The target is the C-terminal domain protein of a transcriptional regulator from Lachnospiraceae.

Target sequence: MVLKRNPEERYMVGELTLYPDRKQVFTGKTEISLTAKEYQLLEYLMRNQGQVLTKENILETIWGVDGQFVVDNTVSVTINRLRRKIEPDGERQGYIQNVFGLGYRIGEKER

Starting nanobody, numbered sequentially along the chain: EVQLVESGGGLVQAGGFLRLSCELRGSISGPVVDAWFRQAPGKEREFVAGMLSSGFYAEFVKGRFTISRDNAKSTVYLQMSSLKPEDTAIYFCARFRLNPSGGIISLRDYWGRGTQVTVSS

The predicted pose of the binder on its target:
Amino acid sequence: MVLKRNPEERYMVGELTLYPDRKQVFTGKTEISLTAKEYQLLEYLMRNQGQVLTKENILETIWGVDGQFVVDNTVSVTINRLRRKIEPDGERQGYIQNVFGLGYRIGEKER
Amino acid sequence: EVQLVESGGGLVQAGGFLRLSCELRGSISGPVVDAWFRQAPGKEREFVAGMLSSGFYAEFVKGRFTISRDNAKSTVYLQMSSLKPEDTAIYFCARFRLNPSGGIISLRDYWGRGTQVTVSS
Repeated sequence: MVLKRNPEERYMVGELTLYPDRKQVFTGKTEISLTAKEYQLLEYLMRNQGQVLTKENILETIWGVDGQFVVDNTVSVTINRLRRKIEPDGERQGYIQNVFGLGYRIGEKER
Repeated sequence: EVQLVESGGGLVQAGGFLRLSCELRGSISGPVVDAWFRQAPGKEREFVAGMLSSGFYAEFVKGRFTISRDNAKSTVYLQMSSLKPEDTAIYFCARFRLNPSGGIISLRDYWGRGTQVTVSS
């Protein structure tokens, strides 16, 4: 019996596509260049698409033990940098949503 | 089966302090995040403080509030100090279950009924 090869793993939100095996991110056909932390944060959000990730979980997951030595707003700054790279200018509700100040969620834009 | 019960609210003068308590009655399997939210009349519910491995806070808290946990009593506390009239709200505790990757499974799971905090000038 011949097993079919699985398609390459990818995560998609709107026009964004993330390929974790290649560590590459595209909007449509255009590759987006991310820092290591921005990539790790985007992957974590996209793996948990639709679910709220608390600021503390993001800090621990992405920065680990080094999170004790970063500034308090490190997560929000990284989110803002990531948004500028993945979302069009002028958009008020992008892919990454702040949920009551508790944390962040990635999903398709609100209508 | 699962119930979160807030207490410790009341009327307090500006600059004063209160300690809110949130007791879990029942049990919740697996890892959770404890949280406090508040809602003032005519405003959206907003996050105040959360507890995972350590406490984390909304920016407006500015060091005035401290979240803590007493596992022996199944109770989470919010110690509030330097209270302002703007802190007047109904305060809700919540406890959300986490999946293995740290995402909140549902924001509807466990909420208390709330306790009123009123800060007079």

All structures and binding outcomes described here come from prediction, and none has been measured.

## Trial 1: N99D

The N99D variant is examined for binding to the target, and the predicted result is a loss relative to the starting design. Asn99, in the binder's CDR3, hydrogen-bonds to target Gln51, and Asp99 does the same. The contacts therefore do not explain the loss, although placing a charge at the interface may carry a cost. The starting sequence remains the working design.

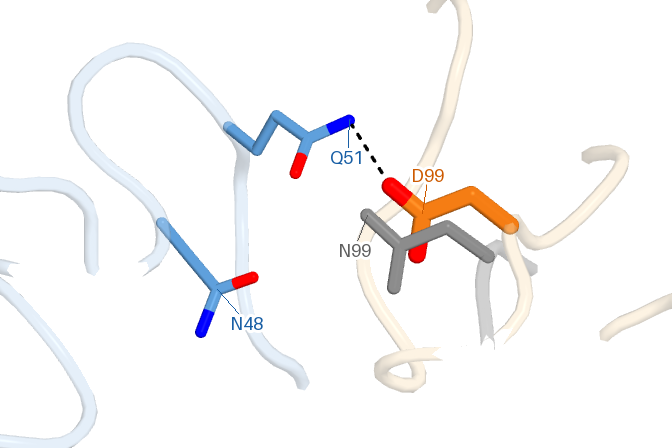
N99D beside target Asn48 and Gln51, with the old side chain in gray, the new one in orange and target residues in blue. In every panel, a dashed line is a polar contact in that particular model; the discussion ignores those that don't recur across predictions.

## Trial 2: F56L

When F56L is modeled, the complex is destabilized. Phe56 of CDR2 lies against target Thr54, Glu56 and Leu102, whereas leucine trades all three for target Lys55. A new backbone hydrogen bond between binder Ser54 and target Glu56 apparently cannot make up for the broad face of the ring. Phe56 stays.

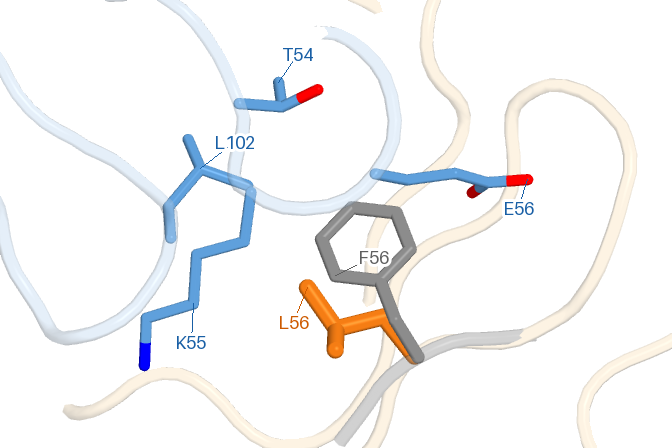
F56L with target Thr54, Lys55, Glu56 and Leu102.

## Trial 3: L98Y

What L98Y produces is essentially unaltered predicted binding. Leu98 of CDR3 only grazes target Asn57, and tyrosine does no more. The added ring and hydroxyl find no new partner on the target, and the substitution is not kept.

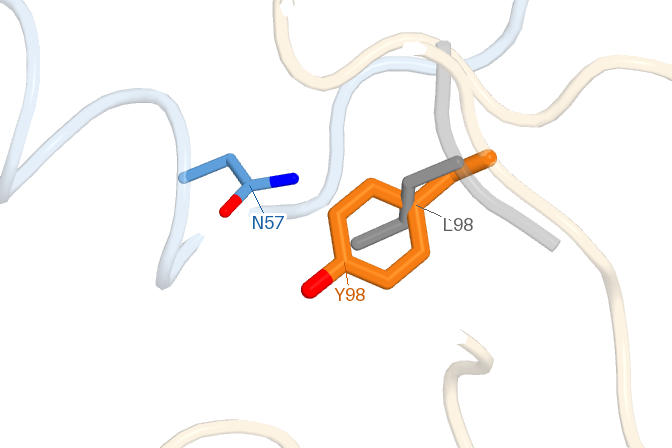
L98Y near target Asn57.

## Trial 4: G102V

The interface after G102V is predicted to be far less stable. Gly102 of CDR3 hydrogen-bonds through its backbone to target Asn57, but with valine the binder can no longer be placed reliably on the target. Glycine permits a close approach and unusual backbone angles, either of which a branched side chain might spoil. Gly102 is retained.

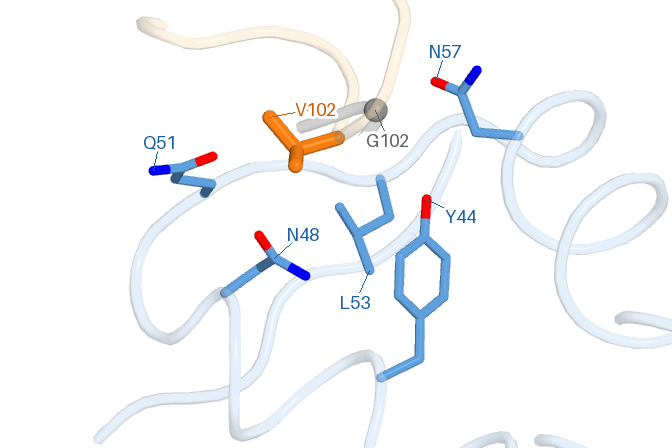
G102V among target Tyr44, Asn48, Gln51, Leu53 and Asn57.

## Trial 5: G102S

Swapped into the working design, G102S severely impairs predicted binding. The glycine's backbone bond to target Asn57 gives way to an uncertain binding arrangement. Serine is small and polar, so valine's branching and hydrophobicity are unlikely to be the whole problem at this position. The substitution is dropped.

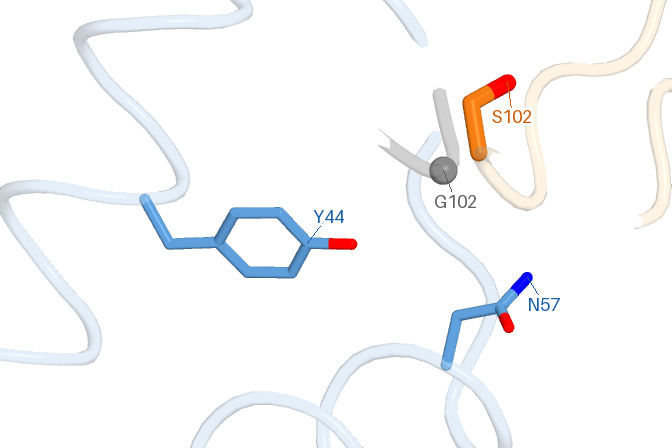
G102S with target Tyr44 and Asn57.

## Trial 6: Y57E

For the Y57E variant, computed binding is about level with the working design. Tyr57 of CDR2 merely brushes target Lys55, and glutamate makes no lasting contact. An opposite charge nearby does not guarantee a salt bridge, and the binder keeps Tyr57.

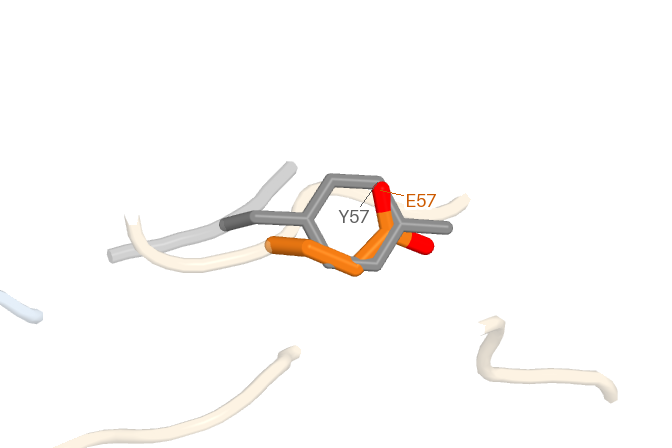
Y57E, with no target residue close enough to be drawn.

## Trial 7: F56Y

When F56Y is modeled, the stability of the complex is little affected. Tyrosine preserves the ring's packing against target Thr54, Glu56 and Leu102, adds target Lys55, and hydrogen-bonds to the backbone of target Leu102. Binder Phe47 also gains packing with target Phe100, while binder Leu52 and Ser53 gain backbone hydrogen bonds to target Glu56.

The shared aromatic ring seems to be what matters. The extra hydrogen bonds may only repay the cost of displacing water, and Phe56 stays.

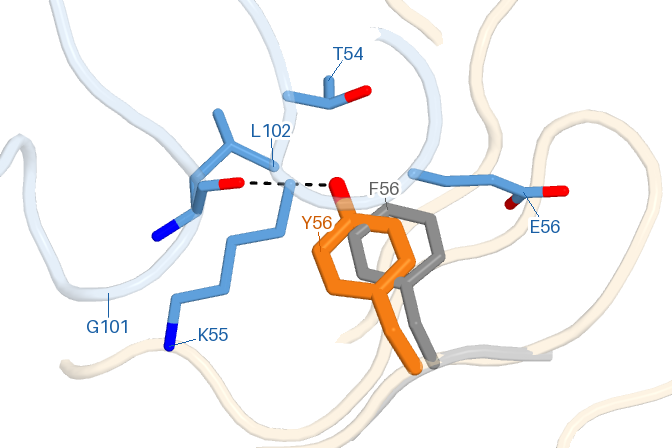
F56Y with target Thr54, Lys55, Glu56, Gly101 and Leu102.

## Trial 8: G102Y

G102Y produces much weaker predicted binding. Where glycine brings the CDR3 backbone up to target Asn57, tyrosine leaves no dependable model of the complex. A large ring plausibly has no room at so close an approach, and it is rejected.

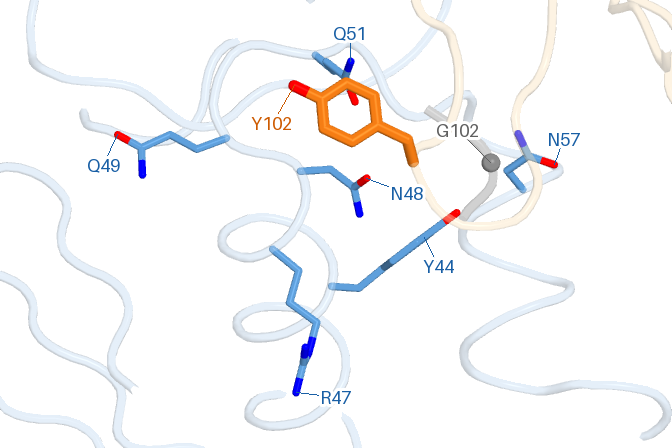
G102Y laid onto the earlier design's pose, near target Tyr44, Arg47, Asn48, Gln51 and Asn57.

## Trial 9: G102T

After G102T, the interface is expected to be far less stable. Threonine offers a hydroxyl, yet no credible arrangement replaces the one in which glycine bonds to target Asn57. Together with valine, serine and tyrosine, this suggests that the loop needs a residue with no side chain here, whether for space or for backbone shape. Gly102 remains.

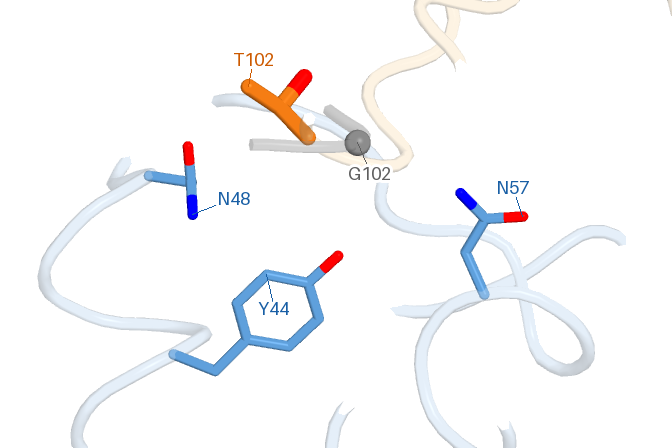
G102T beside target Tyr44, Asn48 and Asn57.

## Trial 10: G103R

Introduced into the working design, G103R sharply impairs modeled binding. Gly103 of CDR3 lightly touches target Asn48, Gln51, Val52 and Leu53, and with arginine the binder's placement becomes uncertain. Faint contacts with several neighbors may signal a confined space that a long, charged side chain cannot enter. The glycine is kept.

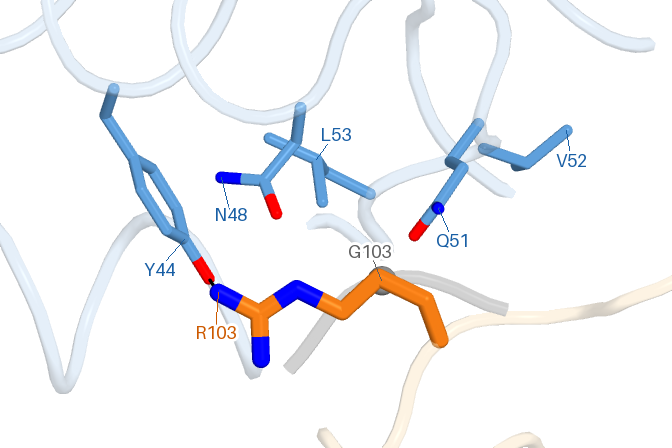
G103R among target Tyr44, Asn48, Gln51, Val52 and Leu53.

## Trial 11: F56K

The predicted result for F56K is a loss of binding relative to the working design. Lysine gives up the ring's packing against target Thr54, Glu56 and Leu102, and only skims that glutamate without forming a salt bridge. Binder Phe37 also loses target Leu102, although binder Phe47 gains packing with target Phe100. A flexible, charged chain appears a poor substitute for a flat ring, and Phe56 stays.

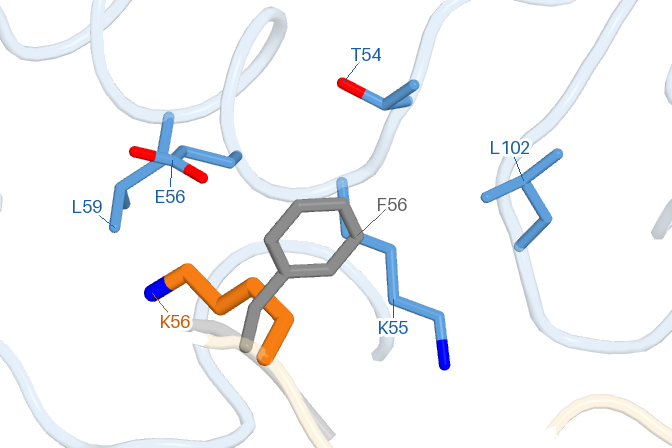
F56K with target Thr54, Lys55, Glu56, Leu59 and Leu102.

## Trial 12: V33L

When V33L is modeled, the complex is stabilized. Val33 of CDR1 has no consistent contact with the target, but leucine, one carbon longer, reaches target Leu102. Binder Phe96 loses its own contact with that residue, so the gain probably reflects a better fit around the same hydrophobic side chain. V33L enters the working design.

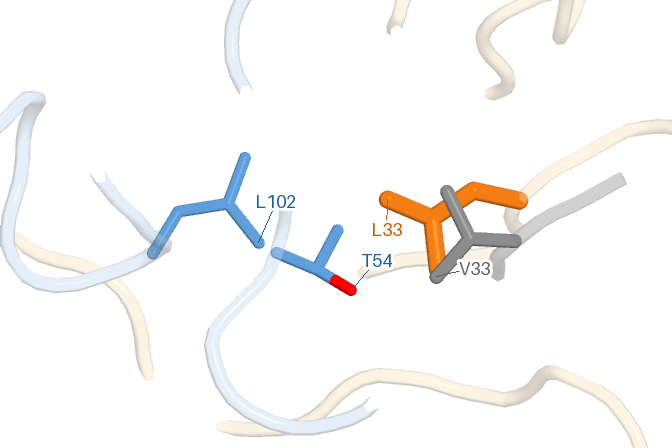
V33L near target Thr54 and Leu102.

## Trial 13: F56S

What F56S produces in the prediction is much weaker binding. Serine loses the ring's packing against target Thr54, Glu56 and Leu102, keeping only a marginal touch on the glutamate, and binder Leu33 also parts from target Leu102.

Other contacts appear: binder Phe96 returns to target Leu102, binder Lys62 forms a salt bridge with target Asp72, and binder Ser101 hydrogen-bonds to target Asn48. They evidently do not compensate. As with leucine and lysine, the missing aromatic surface is the likely cause, and Phe56 is retained.

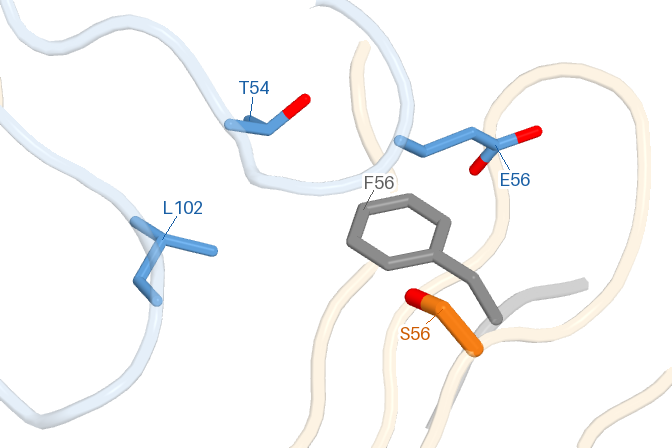
F56S with target Thr54, Glu56 and Leu102.

## Trial 14: L107M

The interface after L107M is predicted to be more stable. Leu107 of CDR3 rests against target Val52 alone, while methionine keeps that contact and extends to target Phe100 and Leu102. Its unbranched, flexible side chain seems well suited to spanning this nonpolar patch. L107M joins V33L in the working design.

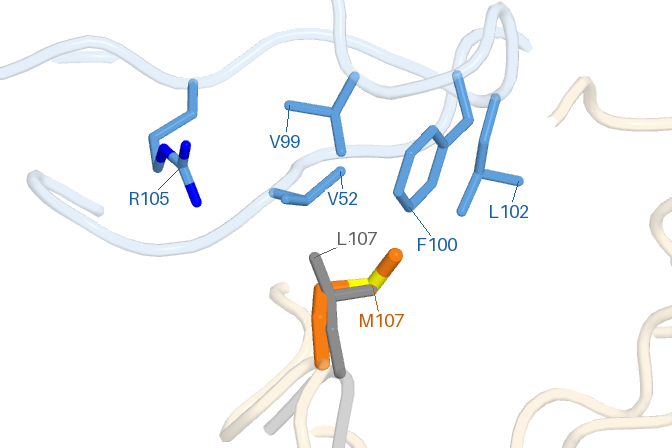
L107M with target Val52, Val99, Phe100, Leu102 and Arg105.

## Trial 15: S101E

Swapped into the working design, S101E boosts predicted binding. Ser101 of CDR3 makes a backbone hydrogen bond to target Tyr44. Glutamate preserves it, adds a salt bridge with target Arg47, and restores a hydrogen bond to target Asn48 that serine makes in the starting design. Greater reach and a complementary charge probably account for the gain along this target helix. S101E is carried forward.

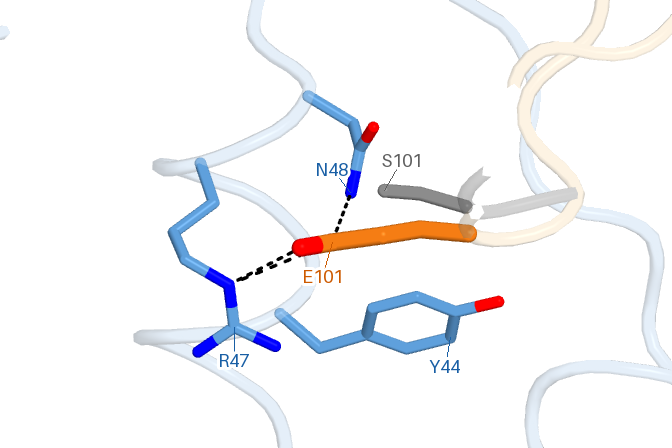
S101E beside target Tyr44, Arg47 and Asn48.

## Trial 16: I105M

Binding is computed for the I105M variant, and the result is near parity with the working design. Ile105 of CDR3 makes only glancing contact with target Gln51, as does methionine. There seems to be no nonpolar target surface here for the longer chain to cover, so Ile105 stays.

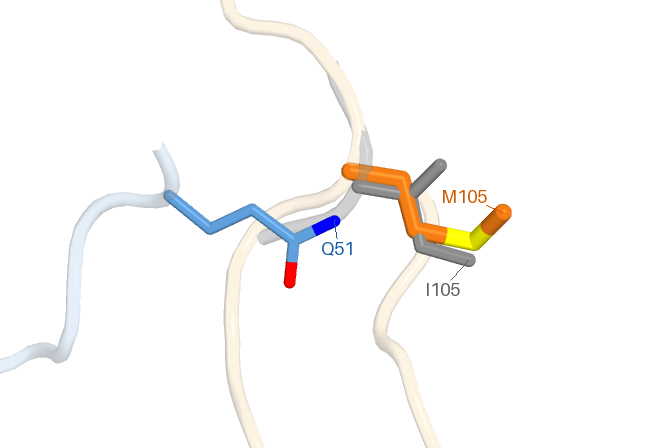
I105M near target Gln51.

## Trial 17: R108T

When R108T is modeled, the complex is essentially unaffected. Neither arginine nor threonine at this CDR3 position holds a contact with the target, which fits the indifference to both size and charge. The working design keeps Arg108.

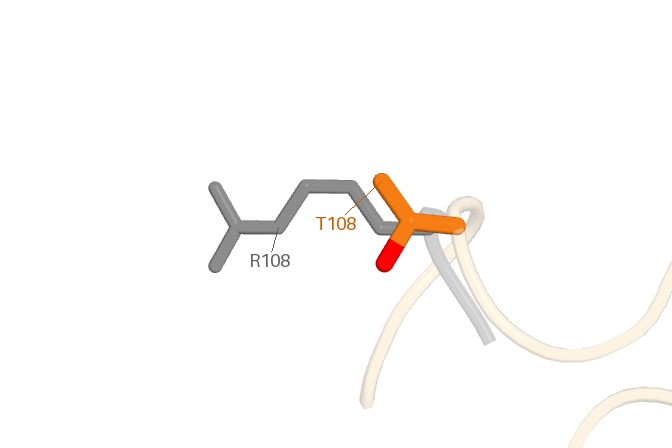
R108T, with no target residue near enough to be shown.

## Trial 18: L52R

L52R leaves predicted binding about where it was. Leu52 of CDR2 lies against target Glu56, whereas arginine forms salt bridges with target Glu56 and Glu60 and a hydrogen bond to target Asn57. The charges match, but the cost of desolvating them and ordering a long side chain may cancel the benefit. The substitution is not adopted.

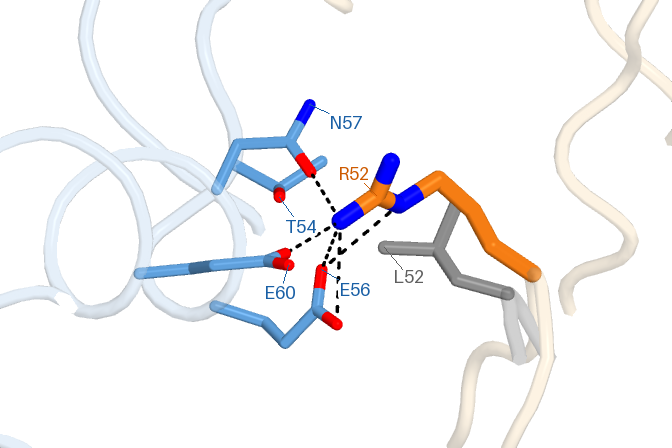
L52R with target Thr54, Glu56, Asn57 and Glu60.

## Trial 19: M107E

The interface after M107E is expected to be less stable. Glutamate gains a salt bridge with target Arg105 but surrenders methionine's packing against target Val52, Phe100 and Leu102. Covering the hydrophobic patch appears to be worth more than pairing with a charge beside it, and Met107 stays.

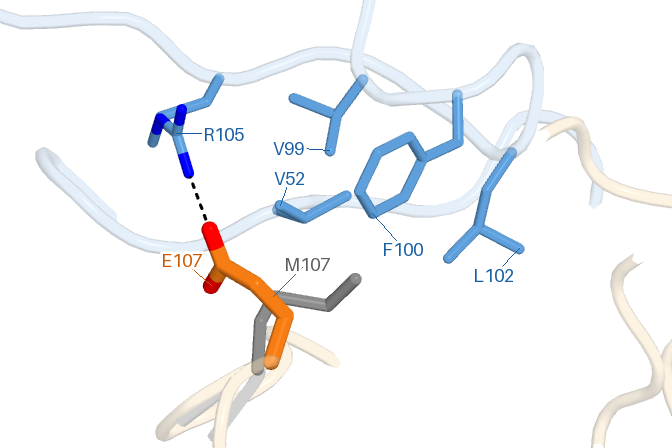
M107E with target Val52, Val99, Phe100, Leu102 and Arg105.

## The resulting design

The best design overall is V33L/S101E/L107M. It is predicted to bind far better than the starting nanobody, and its interface is modeled with confidence.

Final sequence: EVQLVESGGGLVQAGGFLRLSCELRGSISGPVLDAWFRQAPGKEREFVAGMLSSGFYAEFVKGRFTISRDNAKSTVYLQMSSLKPEDTAIYFCARFRLNPEGGIISMRDYWGRGTQVTVSS

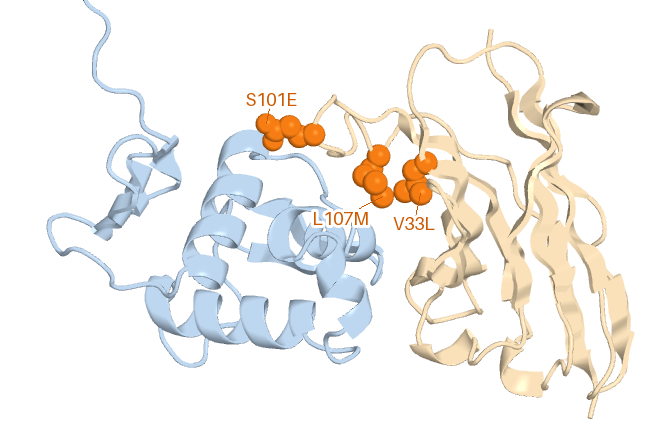
The whole final complex, with the target in pale blue, the binder in pale orange and the side chains that differ from the start as orange spheres.

## What the target wants from a binder

The predictions favor nonpolar coverage of target Val52, Phe100 and Leu102. Leucine at binder position 33 and methionine at 107 reach more of this surface than the residues they replace. They join binder Phe37, Arg45, Phe47 and Ile104, the last two of which also pair backbone to backbone with target Phe100 and Val52, respectively. These four are never substituted, so their importance is inferred from contacts alone.

At binder position 56 the models prefer an aromatic ring, phenylalanine or tyrosine, lying across target Thr54, Glu56 and Leu102. In CDR3 they favor glutamate at 101 facing target Arg47 and Asn48, neutral asparagine over aspartate at 99, and glycine at both 102 and 103.

The predictions argue most strongly against adding side chains at those glycines or removing the ring at 56, and also against exchanging hydrophobic packing for a charge at 107. The substitutions tried at binder positions 57, 98, 105 and 108, which have little or no contact with the target, make little difference. Extra polar bonds, as with L52R and F56Y, do not by themselves bring tighter predicted binding.